# Nanobody substitutions against a chemoreceptor zinc-binding domain-containing protein

A helical surface that mixes charged and nonpolar side chains poses a chemical problem: a binder must cover the nonpolar groups while compensating any charges it removes from water. The site considered here, on a chemoreceptor zinc-binding domain-containing protein from Pseudomonadota, is such a surface.

Target sequence: MSGLSTSAMDKRPFKGKGGSEGMSQWVLEWQHRNARALERVVRDMEAVAQESKRMPGSQWYLYLHSRKDTGQRFLMWRSYGARKHVHVSWDRMKAMLERMDASAREHYEEVNLMAQLLNAKEKAARTALNLANALLEGSEE

Starting nanobody (VHH) sequence: QLQLVESGGGLVQAGGSMRLSCAASRNIVFGNVGWHRQAPGKQRELVAKILLFRTTSADSVKGRFTISRDNTKNTVYLQMNSLKVEDTAVYYCAALRVSNGRSYWGQGTQVTVSS

Folding the sequences together gives this model.
């Protein structure tokens, strides 16, 4: 099943030798694609974070963090605490999950793989968007 | 171990509506779930799919069929409106588990649209 392909964009290869007009159009197309991809990934991250609060055991949830300086978004596990919630590495969480029944453990493992994939997709799209923006800003002069 | 059971099929007049249900034995809230159909003598084709809140439908059913999920019941639905005789098929629910890359399929439910 594939639900992540772009559907509206023309996929023909870049033509020409990269004159500034052709390059700017190609970069603008790339910028638009990555901006939409980033928006989509962040919405998916928000949904995963929200739904993770209903997981069995009610011990851990995914928190959607934002890096202040770069705006990067990523999902990270947190545990509920008496006074504050704390970050838990997946490695430590795996050890604790061994005490859960197999069905619940498999569910957490599936969600963690989804979170890792979303984190990777966000980083890739954000990086490409930043590069596209830099190229377009250089061509404005 | 994931089991999917479709229900809700049957006989319906052209122009009518019908809702199919796909009940899962394990949590599929984060899963990639789809409805497929296979008419006699034809290849199985994807009809609609849902991942989290994003949905996609085949062109042949766009605007007529809607896929949705009830997370509290661990169930995925296919609402079929404006049914045509061409929609007659066995409808299958399928889910992809990310951890092993395997697709899990139900046994199917027959939908028959008569004129």
């Amino acid at each position: 099943m594939s639900g992540l392909s772009t559907s509206a964009m023309d996929k023909r290869p870049f033509k020409g030798k990269g004159g500034s007009e052709g390059m700017s159009q190609w970069v603008l197309e790339w910028q638009h694609r990555n901006a939409r991809a980033l928006e989509r990934v962040v919405r998916d991250m928000e949904a995963v974070a929200q739904e993770s609060k209903r997981m069995p055991g009610s011990q851990w949830y995914l928190y959607l963090h934002s890096r202040k300086d770069t705006g990067q978004r990523f999902l990270m596990w947190r545990s509920y605490g008496a006074r504050k919630h704390v970050h838990v590495s997946w490695d430590r969480m795996k050890a604790m999950l061994e005490r859960m029944d197999a069905s619940a453990r498999e569910h957490y493992e599936e969600v963690n793989l989804m979170a890792q994939l979303l984190n990777a997709k966000e980083k890739a799209a954000r990086t490409a968007l930043n590069l596209a923006n830099a190229l377009l800003e250089g061509s404005e002069e | 171990q994931l089991q999917l059971v479709e229900s809700g099929g049957g006989l319906v007049q052209a122009g009518g509506s019908m809702r199919l249900s796909c009940a899962a034995s394990r949590n599929i809230v984060f899963g990639n779930v789809g409805w497929h159909r296979q008419a006699p003598g034809k290849q199985r084709e994807l009809v609609a799919k849902i991942l989290l809140f994003r949905t996609t439908s085949a062109d042949s059913v766009k605007g007529r069929f809607t896929i949705s999920r009830d997370n509290t019941k661990n169930t995925v639905y296919l609402q079929m409106n404006s049914l045509k005789v061409e929609d007659t098929a066995v409808y299958y629910c399928a889910a992809l588990r990310v951890s092993n890359g395997r697709s899990y399929w139900g046994q199917g439910t027959q939908v028959t649209v008569s004129s």

All structures and changes in binding are computed predictions, not laboratory measurements. Numbering is sequential along each chain and follows no antibody scheme. Each step modifies the parent sequence, the best design so far, and is compared with it.

## Step 1: V98L

Binder Val98, in CDR3, lies against target Glu110 and Leu113 and makes a backbone hydrogen bond to Glu110. Leucine is predicted to be advantageous and enters the parent sequence. It keeps the hydrogen bond and packs against target Leu113 and Met114, probably because the longer side chain reaches further across this nonpolar patch.

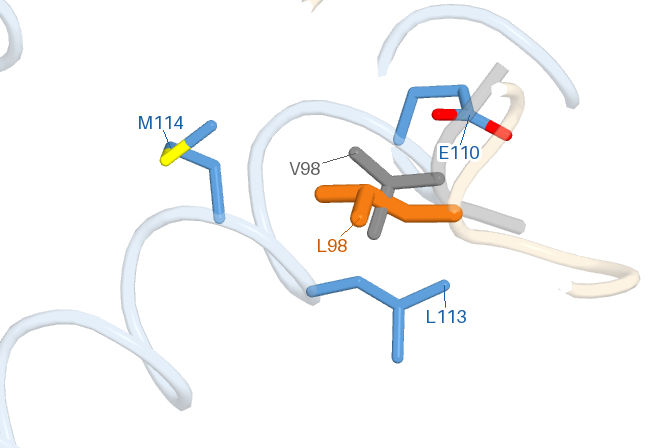
V98L, with the old side chain in gray, the new one in orange, and target Glu110, Leu113 and Met114 in blue. The close-ups each come from a single predicted structure, whose polar contacts are dashed; a bond that most other predictions lack is treated as absent in the text.

## Step 2: L98F

Phenylalanine replaces the leucine resting on target Leu113 and Met114. The variant is inferior by the score, so leucine stays. No reliable binding pose emerges, though a rigid ring may fit here less readily than an aliphatic chain.

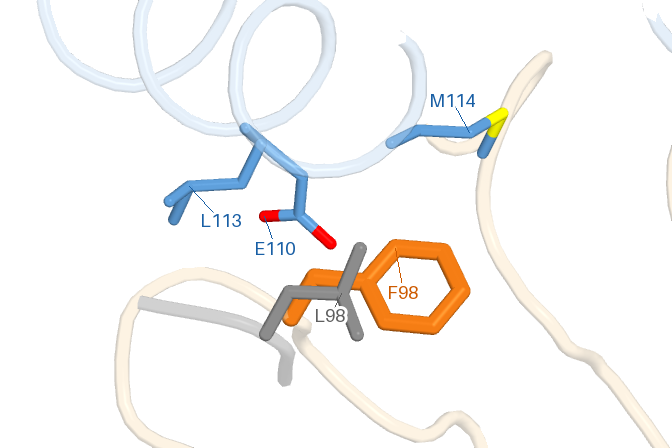
L98F beside target Glu110, Leu113 and Met114.

## Step 3: L52K

Binder Leu52, in CDR2, contacts target Asp44, Ala47 and Val48. Lysine brings a large predicted loss and is discarded. The nanobody can no longer be placed with confidence. Burying a charge against alanine and valine plausibly costs more than pairing with the aspartate could repay.

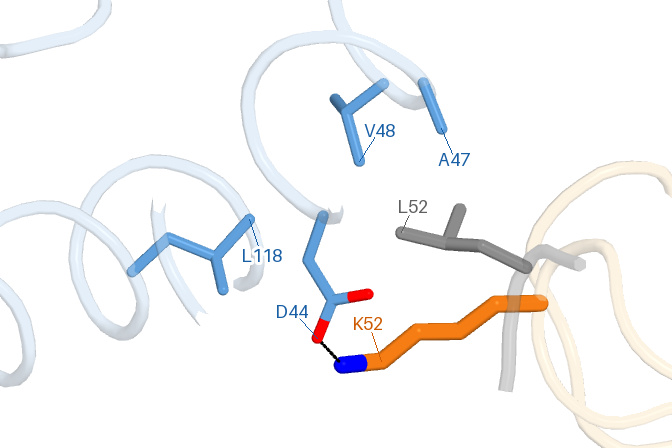
L52K with target Asp44, Ala47, Val48 and Leu118.

## Step 4: F53I

The neighboring CDR2 residue, Phe53, leans on target Ala47. Isoleucine is predicted to be tolerated, but offers no gain and is not adopted. It makes the same contact, suggesting that the ring is dispensable.

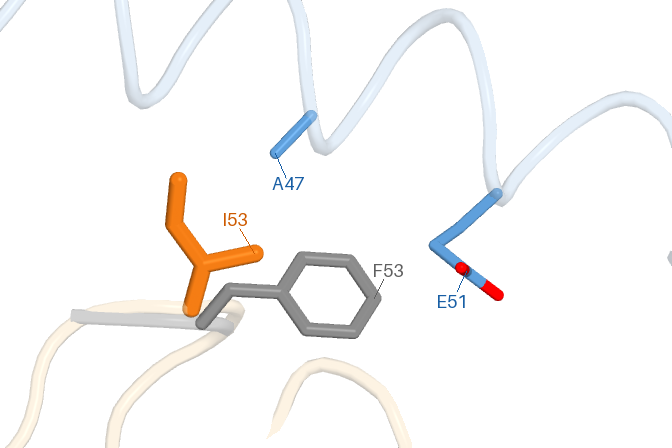
F53I near target Ala47 and Glu51.

## Step 5: L98R

Arginine replaces binder Leu98, which covers target Leu113 and Met114 and has a backbone hydrogen bond to Glu110. The substitution is expected to reduce affinity and is dropped. Arginine keeps these interactions and adds packing and a salt bridge with Glu110, so the contacts do not explain the loss. One possibility is the cost of desolvating a charge beside nonpolar residues.

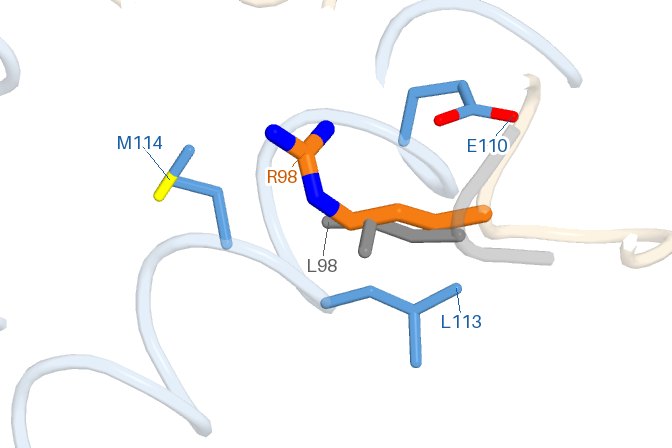
L98R against target Glu110, Leu113 and Met114.

## Step 6: S57Y

Binder Ser57, in CDR2, has no persistent contact with the target. Tyrosine leaves the score essentially unchanged, and serine is retained. The larger side chain also finds no steady partner, consistent with a position outside the interface.

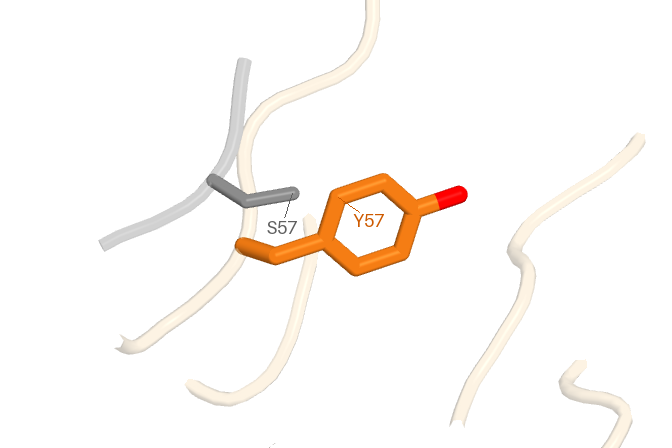
S57Y, with no target residue close enough to draw.

## Step 7: V33S, R54S and S99T

In the parent sequence, Val33 of CDR1 has no steady target contact. Arg54 of CDR2 forms a salt bridge with target Asp44 while lying against the like-charged Arg40, and Ser99 of CDR3 hydrogen-bonds to target Glu110. Together the substitutions are predicted to be neutral, and none is kept.

Binder Ser33 remains unengaged, and Ser54 only grazes target Asp44. Binder Thr99 preserves the hydrogen bonds and adds packing on target Glu109, Glu110 and Leu113. That packing may offset the lost salt bridge, but the effects cannot be separated.

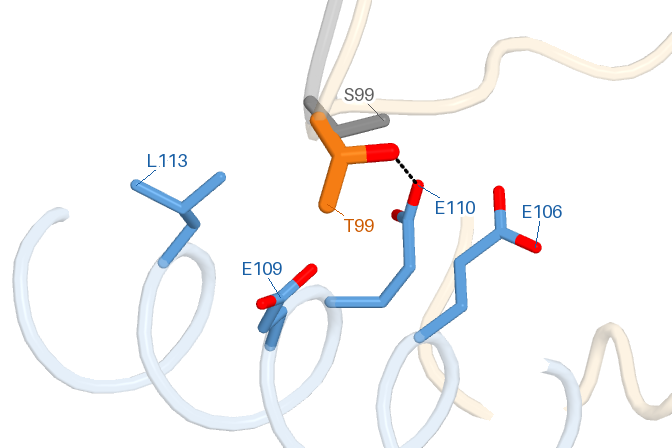
S99T among target Glu106, Glu109, Glu110 and Leu113.

## Step 8: F30L, L52K and R54E

Binder Phe30, in CDR1, sits against target Val48, Glu51, His107 and Val111. In CDR2, Leu52 covers target Asp44, Ala47 and Val48, and Arg54 pairs with that aspartate. The combination is predicted to be severely damaging and is rejected. No dependable pose is obtained. L52K alone gives a large predicted loss, so this result says little about leucine at position 30.

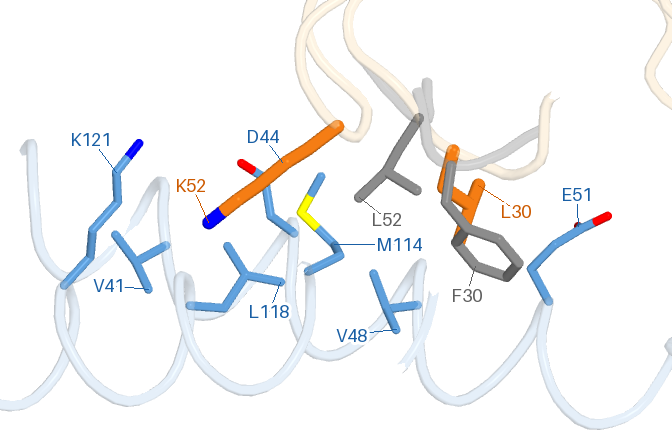
F30L and L52K laid onto the earlier design's pose, with target residues including Asp44, Val48, Glu51 and Met114.

## Step 9: L51Y

Binder Leu51, in CDR2, only brushes target Met114. The tyrosine variant scores about level with the parent sequence and is not carried forward. Its ring does pack on Met114, but binder Phe30, Arg97 and Leu98 lose their packing on target His107, Glu110 and Leu113, respectively. The added bulk seems to trade contacts without improving the fit.

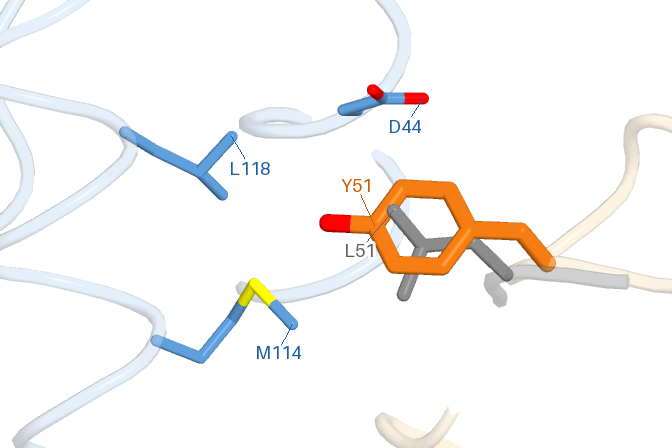
L51Y with target Asp44, Met114 and Leu118.

## Step 10: R54E

This substitution reverses the charge of binder Arg54, which pairs with target Asp44 and lies close to Arg40. A predicted loss follows, and arginine remains. Glutamate puts a negative charge beside target Asp44, and binder Arg97 loses its packing on target Glu110. Since serine is tolerated within the step 7 combination, repulsion may matter more than the missing salt bridge.

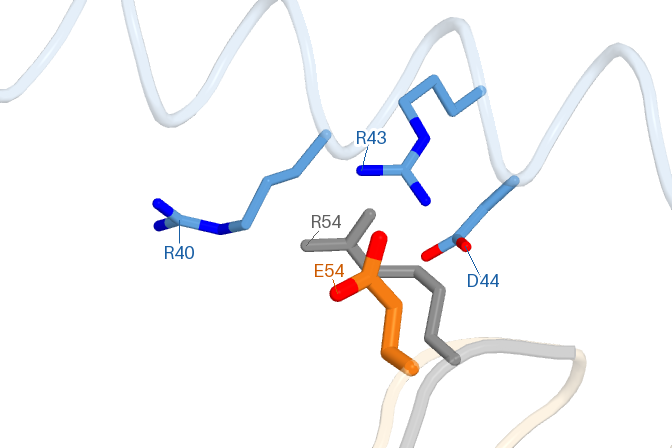
R54E near target Arg40, Arg43 and Asp44.

## Step 11: V29A, T56D and S99T

Val29 of CDR1 touches target Glu51, Thr56 of CDR2 has no steady partner, and Ser99 of CDR3 hydrogen-bonds to target Glu110. The variant is superior by the score, and all three substitutions join the parent sequence.

Binder Ala29 and Asp56 make no lasting contact, while Thr99 again adds packing on target Glu109, Glu110 and Leu113 to its hydrogen bonds. Threonine's extra methyl group is a plausible contributor, although no step isolates it.

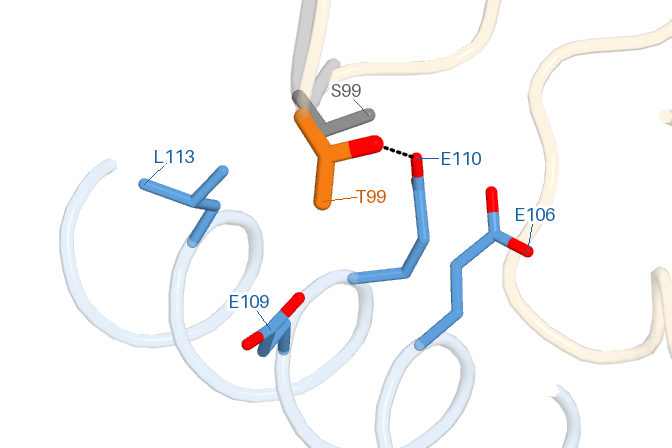
S99T beside target Glu106, Glu109, Glu110 and Leu113.

## Step 12: N27H, L98H and T99Y

Asn27 of CDR1 touches and hydrogen-bonds to target His107, while binder Leu98 and Thr99 together engage target Glu109, Glu110, Leu113 and Met114. Replacing all three is expected to reduce affinity sharply, so the parent sequence stands. The pose becomes uncertain. Three new rings may crowd this helix, but no single one can be blamed.

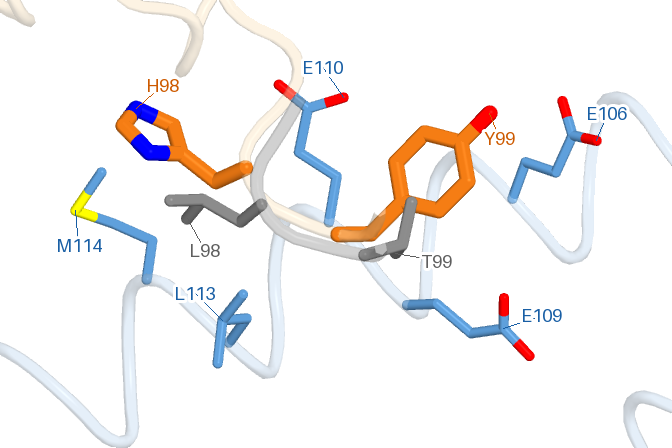
T99Y and L98H with target Glu106, Glu109, Glu110, Leu113 and Met114.

## Step 13: A29K, F30Y and L98A

Binder Ala29 has no steady contact, Phe30 meets target Val48, Glu51, Ser52, His107 and Val111, and binder Leu98 covers target Leu113 and Met114. The variant is far inferior by the score and is set aside. Without a trustworthy pose, explanations are tentative: tyrosine may bury an unpaired hydroxyl, and alanine probably gives up nonpolar packing.

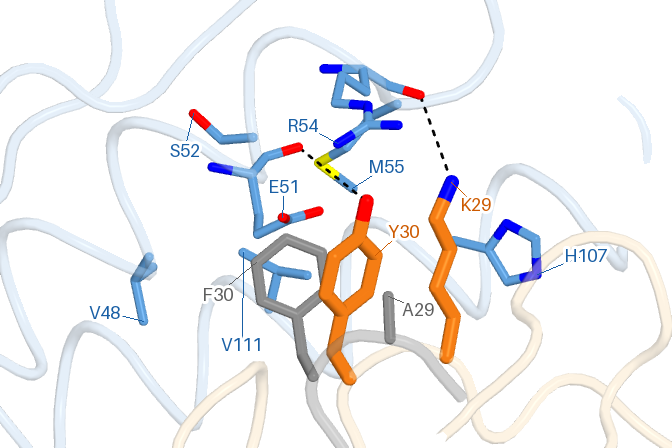
F30Y and A29K with target residues including Val48, Glu51, His107 and Val111.

## Step 14: F30I, F53T and S103T

Binder Phe30 spans the target helices carrying Val48 and Val111, Phe53 of CDR2 rests on target Ala47, and Ser103 of CDR3 has no steady contact. The set yields a predicted gain and is carried forward.

Binder Ile30 keeps target Glu51 and Val111, and exchanges Val48, Ser52 and His107 for Glu110 and Met114. Binder Thr53 only skims target Arg43 and Ala47, and binder Thr103 stays unengaged. Repacking around position 30 could account for the gain, but the evidence applies only to the whole set.

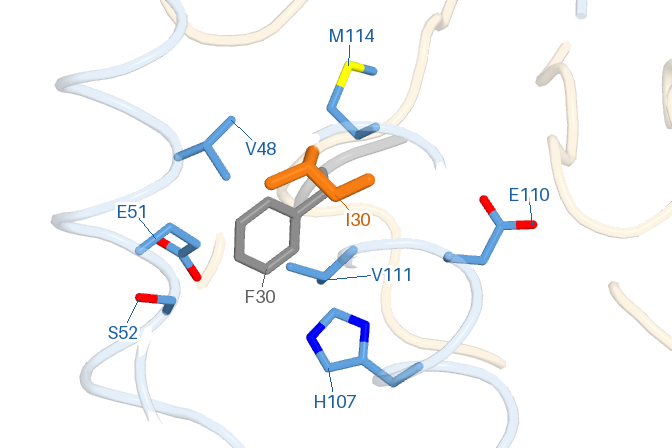
F30I among target Val48, Glu51, Ser52, His107, Glu110, Val111 and Met114.

## Step 15: N100S

Binder Asn100, in CDR3, makes no persistent target contact. Serine is expected to enhance affinity and is adopted. It has no steady partner either, yet binder Leu98 gains packing on target Glu110 and binder Thr99 gains a hydrogen bond to target Glu106, while binder Arg97 loses a salt bridge to Glu110. The effect is probably indirect, through a shift in the loop.

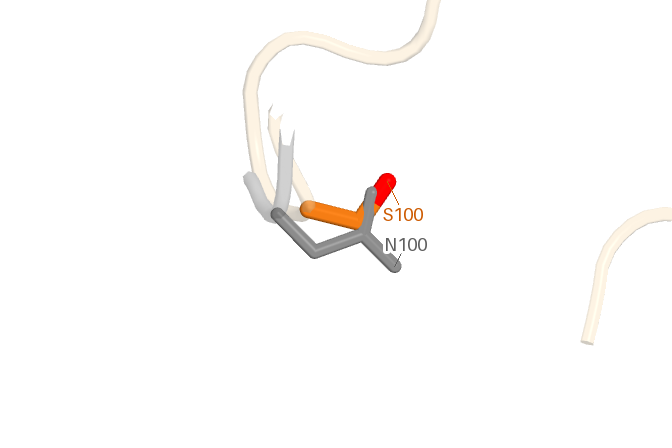
N100S, with no target residue near enough to be shown.

## The design with V29A, F30I, F53T, T56D, V98L, S99T, N100S and S103T

The best design overall is far superior to the starting nanobody by the score, and its interface is predicted with confidence.

Final sequence: QLQLVESGGGLVQAGGSMRLSCAASRNIAIGNVGWHRQAPGKQRELVAKILLTRTDSADSVKGRFTISRDNTKNTVYLQMNSLKVEDTAVYYCAALRLTSGRTYWGQGTQVTVSS

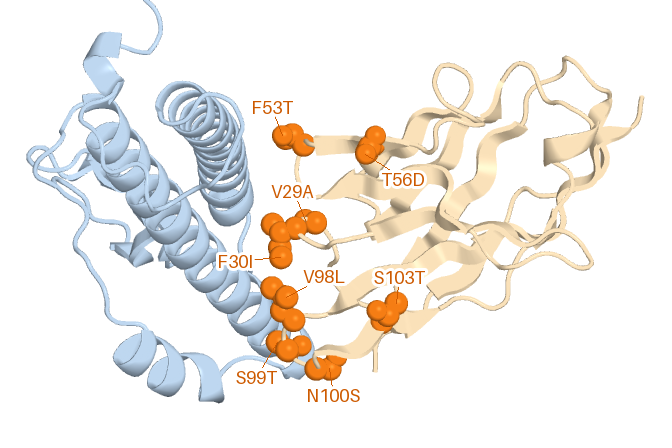
The final complex, with the target in pale blue, the binder in pale orange, and side chains that differ from the start as orange spheres.

The predictions favor medium-sized aliphatic side chains over the target's nonpolar patches: binder Ile30 on Val111 and Met114, binder Leu52 on Ala47 and Val48, and binder Leu98 on Leu113 and Met114. Position 53 appears not to need an aromatic ring.

Around these patches, they favor polar partners. Target Glu110 takes backbone hydrogen bonds from binder positions 98 and 99, where threonine at 99 combines a hydroxyl with packing and serine at 100 seems to help indirectly. Binder Arg54 and Arg97 form salt bridges with target Asp44 and Glu106, respectively, while binder Asn27 and framework Asn71 hydrogen-bond to target His107 and Glu51.

The predictions disfavor lysine at binder position 52, glutamate at 54, and phenylalanine or arginine at 98. Although the site is rich in acidic residues, a nearby carboxylate appears to be a poor reason to exchange a well-packed leucine for a positive charge.